# Mutating a nanobody against a Trm112 family protein

The target is a Trm112 family protein from Poribacteria bacterium: MPIKEDLLQILCCPITKIPVRMLEPAELEQVNHQIATTKVANVGGEIVERPLDEGLITENDQTIYRVTANIPNMIPDEGIPVVTDLLSLTNS

Starting nanobody, numbered sequentially along the chain: QVQLVESGGSLVQPGGSLRLSCAASGRTDSIYAIGWFRQAPGKEREFVAAISWRGGSTNYADSAKGRFTLSRDNTKNTVYLQMNSLKPDDTAVYYCAASNFLFLTSREEEYDYWGQGTQVTVSS

A model of the two together, with the target as the first chain:
Amino acid sequence: MPIKEDLLQILCCPITKIPVRMLEPAELEQVNHQIATTKVANVGGEIVERPLDEGLITENDQTIYRVTANIPNMIPDEGIPVVTDLLSLTNS
Amino acid sequence: QVQLVESGGSLVQPGGSLRLSCAASGRTDSIYAIGWFRQAPGKEREFVAAISWRGGSTNYADSAKGRFTLSRDNTKNTVYLQMNSLKPDDTAVYYCAASNFLFLTSREEEYDYWGQGTQVTVSS
Repeated sequence: MPIKEDLLQILCCPITKIPVRMLEPAELEQVNHQIATTKVANVGGEIVERPLDEGLITENDQTIYRVTANIPNMIPDEGIPVVTDLLSLTNS
Repeated sequence: QVQLVESGGSLVQPGGSLRLSCAASGRTDSIYAIGWFRQAPGKEREFVAAISWRGGSTNYADSAKGRFTLSRDNTKNTVYLQMNSLKPDDTAVYYCAASNFLFLTSREEEYDYWGQGTQVTVSS
């Protein structure tokens, strides 16, 4: 049980206050694949270089937060936005 | 297995407005995003806009920003593209597409399901 269900019920996006849920395994795989194969920037503009162990996502599928060793990282600037600017990374 | 049906395409004068609809059916619980693309005669299909299926996140091509607005009716599995201030350059077949891809992307290869298209013609 990586995160206690009681904690999960009270967690929310620190900016929007939208509740979060755990990323499903298939979703986590997609995120980690994207991190490995493209330049994924967090809200603060830093490139995410390491895969997630687990993740939380807002229930409206807007922002992803890293979970490491069962500890959620709910820092606003370290959120990973679902909206990405892939135009600069398109294959030519 | 998601089916998408576009509607609302029409002939309109420059400066006019249209609202396109994209109705999704089937396994819609697997959709993360709906995107709109368009293809003008003799051109490649290009990204217009995308909206996250559950939330308010949107992504607009530069040609659409300020003129087009995406919205979703949470109760009807339908996404709307409100197009204002239409120009002749907006003439195209407009396609909606659905993606299993968690990120909201402009890349058409990330969209798994496509509608048949609806014609928008902007002409004086």

None of these binders has been made or tested, so all structures and binding effects are predictions.

## N100R+E110N

In the binder's CDR3, N100 makes a backbone hydrogen bond with target Q30, while E110 has no steady partner. What does N100R+E110N do?

Result: The modelled interface deteriorates, and the mutant has no reliable placement. Arginine may be too bulky beside the Q30 helix, but the two mutations cannot be judged separately.

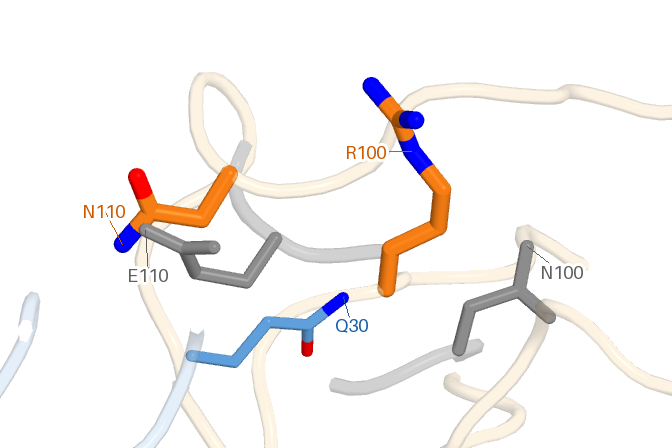
N100R+E110N near Q30, with old side chains gray, new ones orange and target residues blue. Throughout, dashed lines are the polar contacts of just the one model drawn; some don't hold up in repeat predictions, and the text doesn't count them.

## L102Y

CDR3 residue L102 rests against target I57 and forms a backbone hydrogen bond with Q30. How does tyrosine fare here?

Result: Predicted affinity is lower, with no dependable binding geometry. The space between the target's helix and strand probably suits leucine better than a larger ring with a polar tip.

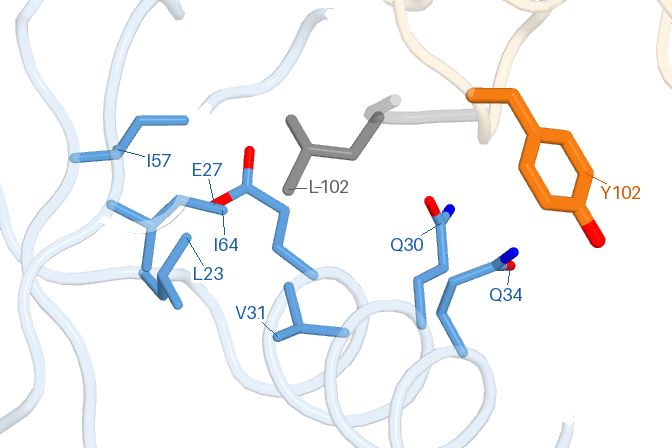
L102Y laid onto the earlier pose, among target E27, Q30, V31 and I57.

## Y32D+N100L

Y32, in CDR1, lies against target E27 and hydrogen-bonds to it, and binder N100 has its backbone bond with Q30. What follows from Y32D+N100L?

Result: The predicted effect is negative, and the complex becomes uncertain. Aspartate could repel E27 and leucine removes a polar amide, so either may be responsible.

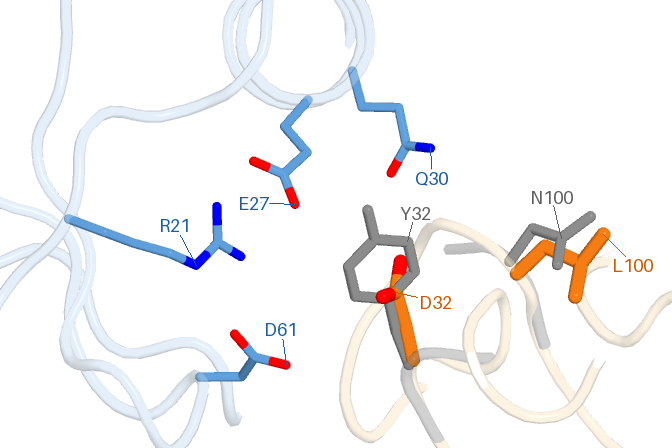
Y32D+N100L laid onto the earlier pose, near target E27 and Q30.

## S52R+N100L

CDR2 residue S52 only grazes target D61. What if it becomes arginine, while binder N100, the partner of Q30, becomes leucine?

Result: The modelled interface deteriorates, leaving no trustworthy arrangement. Arginine could pair with D61 in principle but may lack room, and N100L is an equally possible cause.

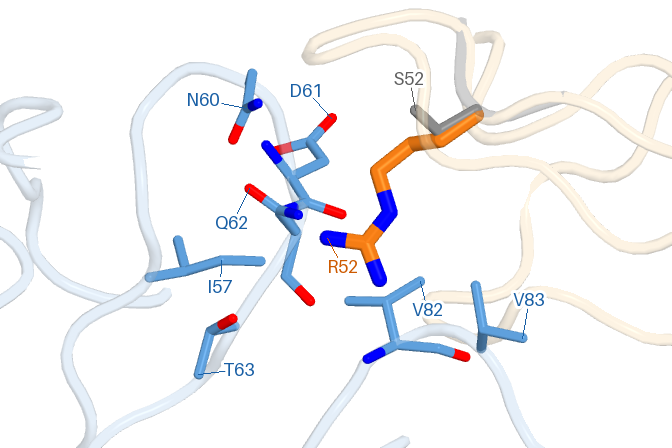
S52R laid onto the earlier pose, near target N60, D61 and Q62.

## R54V

R54, in CDR2, lies against target D61 and forms a salt bridge with it, but also sits near the like-charged target R21. How does valine compare?

Result: Predicted affinity is lower, and the binder's position is unresolved. Losing the bridge to D61 probably costs more than relief from R21 returns.

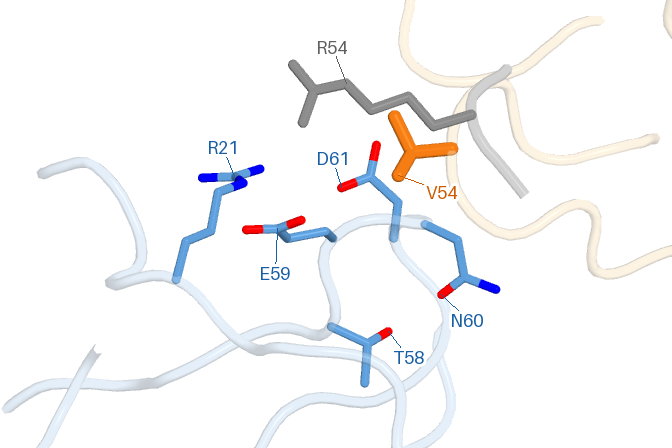
R54V laid onto the earlier pose, near target R21, E59 and D61.

## R54F+F101L

Binder R54 pairs with target D61, and F101 in CDR3 leans on target Q34. What happens with phenylalanine at 54 and leucine at 101?

Result: The effect is predicted to be negative, with no convincing complex. Phenylalanine keeps bulk but cannot form a salt bridge, a plausible explanation, although F101L may contribute.

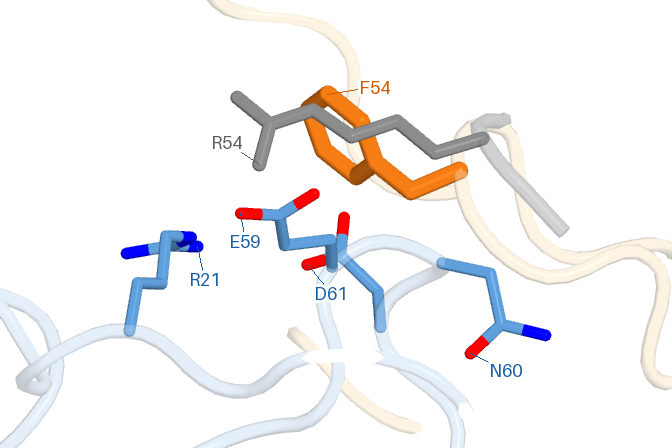
R54F laid onto the earlier pose, near target R21, E59 and D61.

## Y32M

Binder Y32 offers target E27 both a ring and a hydrogen bond. What does methionine do in its place?

Result: The modelled interface deteriorates, and no clear placement emerges. Methionine has neither ring nor hydroxyl, which suggests that a hydrophobic chain alone is not enough beside E27.

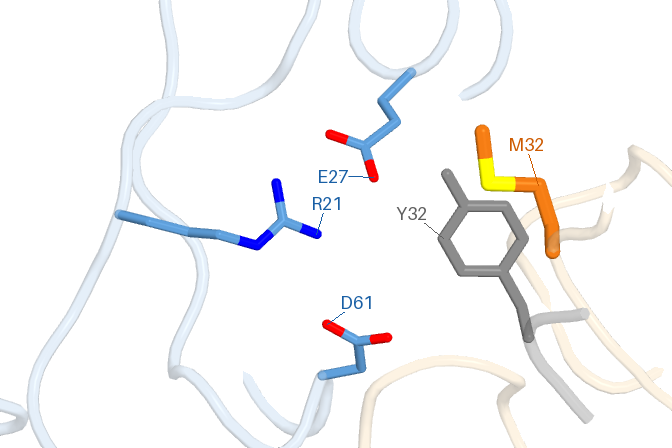
Y32M near target R21, E27 and D61.

## F101N

The ring of binder F101 rests on Q34, in the target's helix. What is the effect of the smaller, polar asparagine?

Result: Predicted affinity is higher, and this mutant becomes the best design so far. N101 only brushes Q34. Binder L102 gains contact with E27, while the backbone bonds of N100 and L102 with Q30 disappear. A small amide may suit this polar surface, but the contacts do not clearly explain the gain.

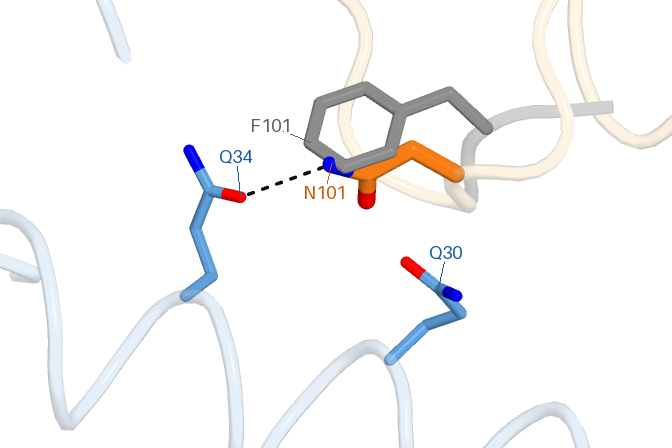
F101N beside target Q30 and Q34.

## S57G

In the F101N design, CDR2 residue S57 hydrogen-bonds to the backbone of target D61. What if glycine replaces it?

Result: The predicted effect is negative. G57 loses that bond and makes only faint contact with Q62. Removing the side chain altogether may leave a gap or loosen the loop.

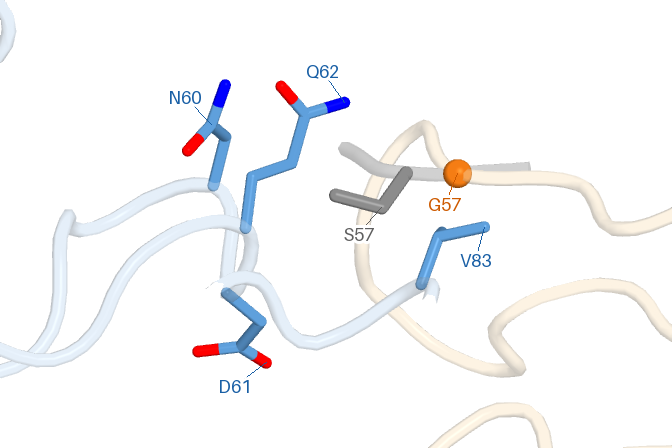
S57G near target N60, D61 and Q62.

## S57A

How does alanine fare in place of the same binder serine and its bond to the D61 backbone?

Result: Predicted affinity is essentially unchanged, and the F101N design stays. A57 lightly touches target N60, D61 and Q62, and binder S52 gains a hydrogen bond to D61. That bond may compensate, with the methyl group preserving a shape that glycine cannot.

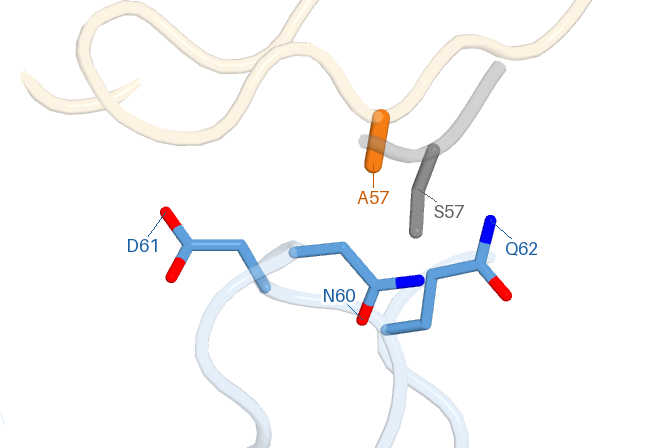
S57A near target N60, D61 and Q62.

## R54E

In the best design so far, binder R54 is near target R21 and shows no steady bridge to D61. What does reversing its charge do?

Result: The modelled interface deteriorates sharply, with no credible placement. Glutamate might attract R21, but it also faces the acidic E59 and D61, whose repulsion probably dominates.

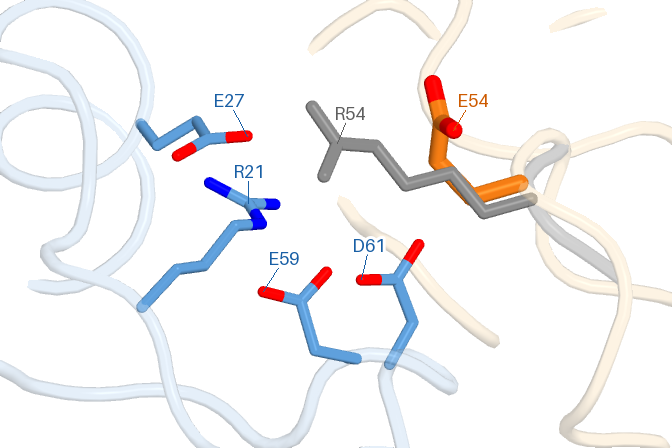
R54E laid onto the earlier pose, near target R21, E59 and D61.

## G56L

G56, in CDR2, makes only slight contact with N60 in a target loop. What comes of giving it a leucine side chain?

Result: The modelled interface improves, making F101N+G56L the best design so far. L56 settles against N60. Binder R54 regains its D61 salt bridge and hydrogen-bonds to the E59 backbone, and S57 now lies against D61, although L102 leaves target I57. Leucine seems to fill unused space and seat CDR2 more closely.

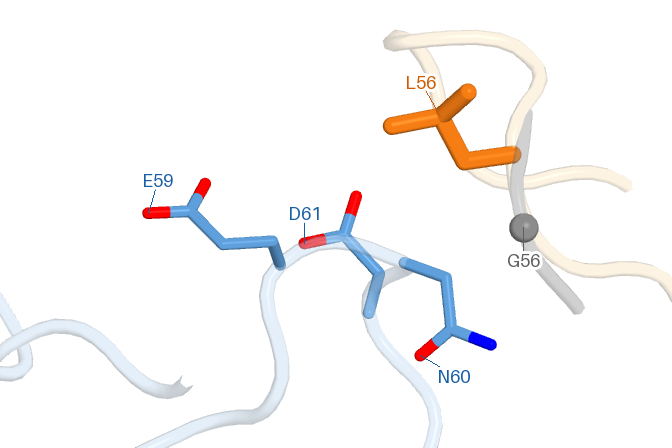
G56L beside target E59, N60 and D61.

## F103Y

CDR3 residue F103 nestles among target V31, Q34, V40, I64, I80, V82 and T84. What does the added hydroxyl of tyrosine do?

Result: Predicted affinity is far lower, and the binder has no well-defined position. This largely hydrophobic pocket probably offers the hydroxyl neither room nor a suitable partner.

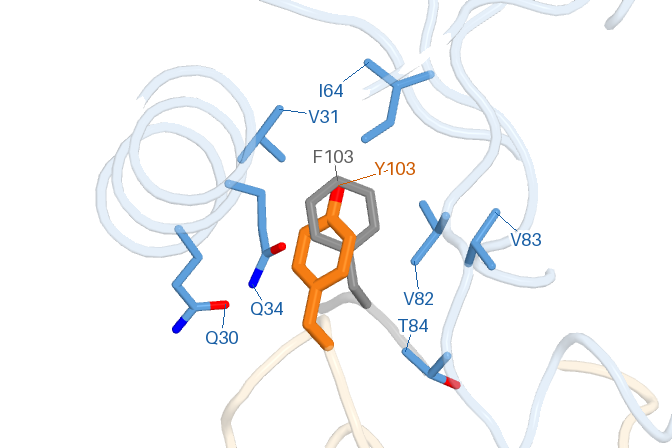
F103Y among target V31, Q34, I64, V82 and T84.

## R54D+S57T

Binder R54 now bridges to target E59 and D61 and bonds to the E59 backbone, while S57 lies against D61 and bonds to its backbone. How does R54D+S57T fare?

Result: The predicted effect is strongly negative, and the complex cannot be placed reliably. Aspartate probably repels the acidic loop, as inferred for glutamate, though the share of S57T is unknown.

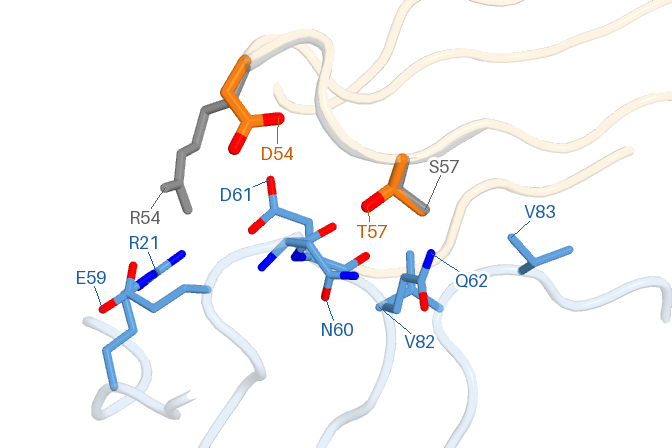
R54D+S57T laid onto the earlier pose, near target E59, N60 and D61.

## S57A+L104V

Binder S57 contacts target D61 and its backbone. CDR3 residue L104 lies against target V82 and V83 and pairs backbone to backbone with V82. What happens when both become smaller?

Result: Predicted affinity is higher, and both mutations join the best design so far. V104 keeps the V83 contact and now pairs with the backbones of both V82 and T84. A57 still rests on D61, and binder L56 adds contact with D61 and a backbone bond with Q62. Binder N101 trades a hydrogen bond to Q34 for close contact.

Valine favors an extended backbone, which may help the pairing. S57A alone was neutral, hinting that L104V matters more, but that comparison predates G56L and L104V is never tried alone.

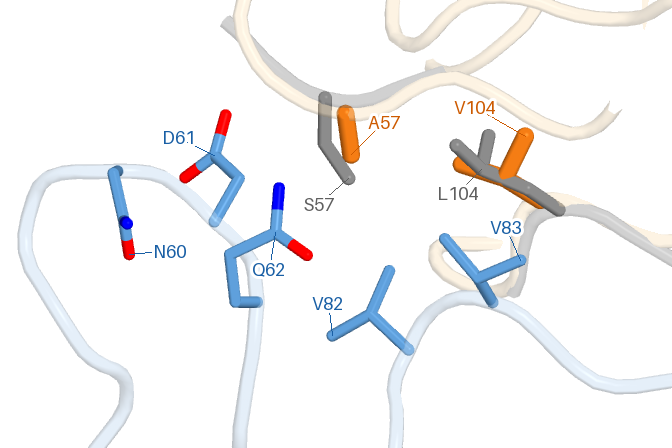
S57A+L104V near target D61, Q62, V82 and V83.

## R54Y

Still near target R21, binder R54 forms a salt bridge with D61 and bonds to the E59 backbone. How does tyrosine compare?

Result: The modelled interface deteriorates severely, with no dependable arrangement. Tyrosine is large and can donate a hydrogen bond, so the missing positive charge is the likeliest cause.

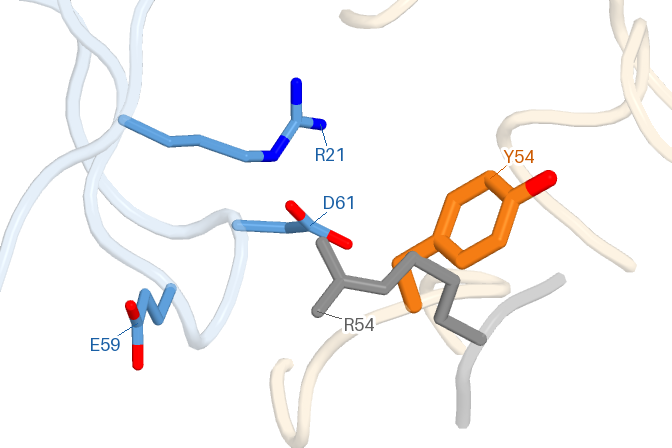
R54Y near target R21, E59 and D61.

## What the target wants from a binder

The best design overall carries G56L+S57A+F101N+L104V: QVQLVESGGSLVQPGGSLRLSCAASGRTDSIYAIGWFRQAPGKEREFVAAISWRGLATNYADSAKGRFTLSRDNTKNTVYLQMNSLKPDDTAVYYCAASNNLFVTSREEEYDYWGQGTQVTVSS

Its predicted binding is far better than that of the starting nanobody, and its modelled interface is moderately confident.

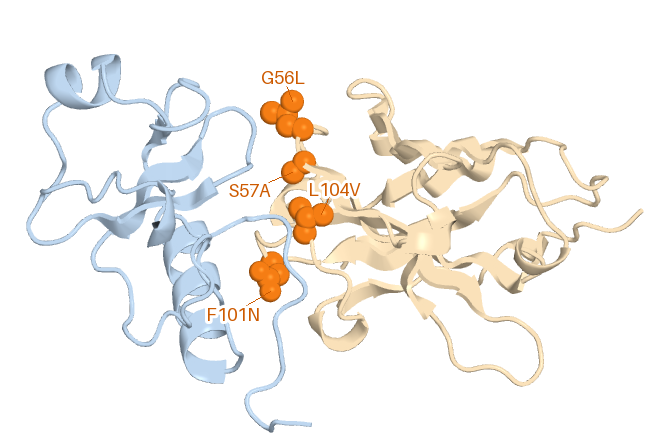
The final complex, target pale blue and binder pale orange, with changed side chains as orange spheres.

In CDR3, the predictions favor phenylalanine at 103 for the hydrophobic pocket around target V31, I64, I80 and V82. Valine at 104 accompanies backbone pairing with V82 and T84, and binder residues 105 to 107 follow the target loop through D85 and L86. Along the target's helix, the favored binder residues are tyrosine at 32 against E27, a small polar asparagine at 101 beside Q34, and leucine at 102. N100 is retained, though no mutant tests it alone.

In CDR2, the predictions favor arginine at 54 facing the acidic E59 and D61, despite the nearby R21. Leucine at 56 covers target N60, and position 57 takes a small side chain, serine or alanine.

The substitutions to avoid, by these predictions, are neutral or acidic residues at binder position 54, tyrosine at 102 or especially 103, methionine at 32 and glycine at 57.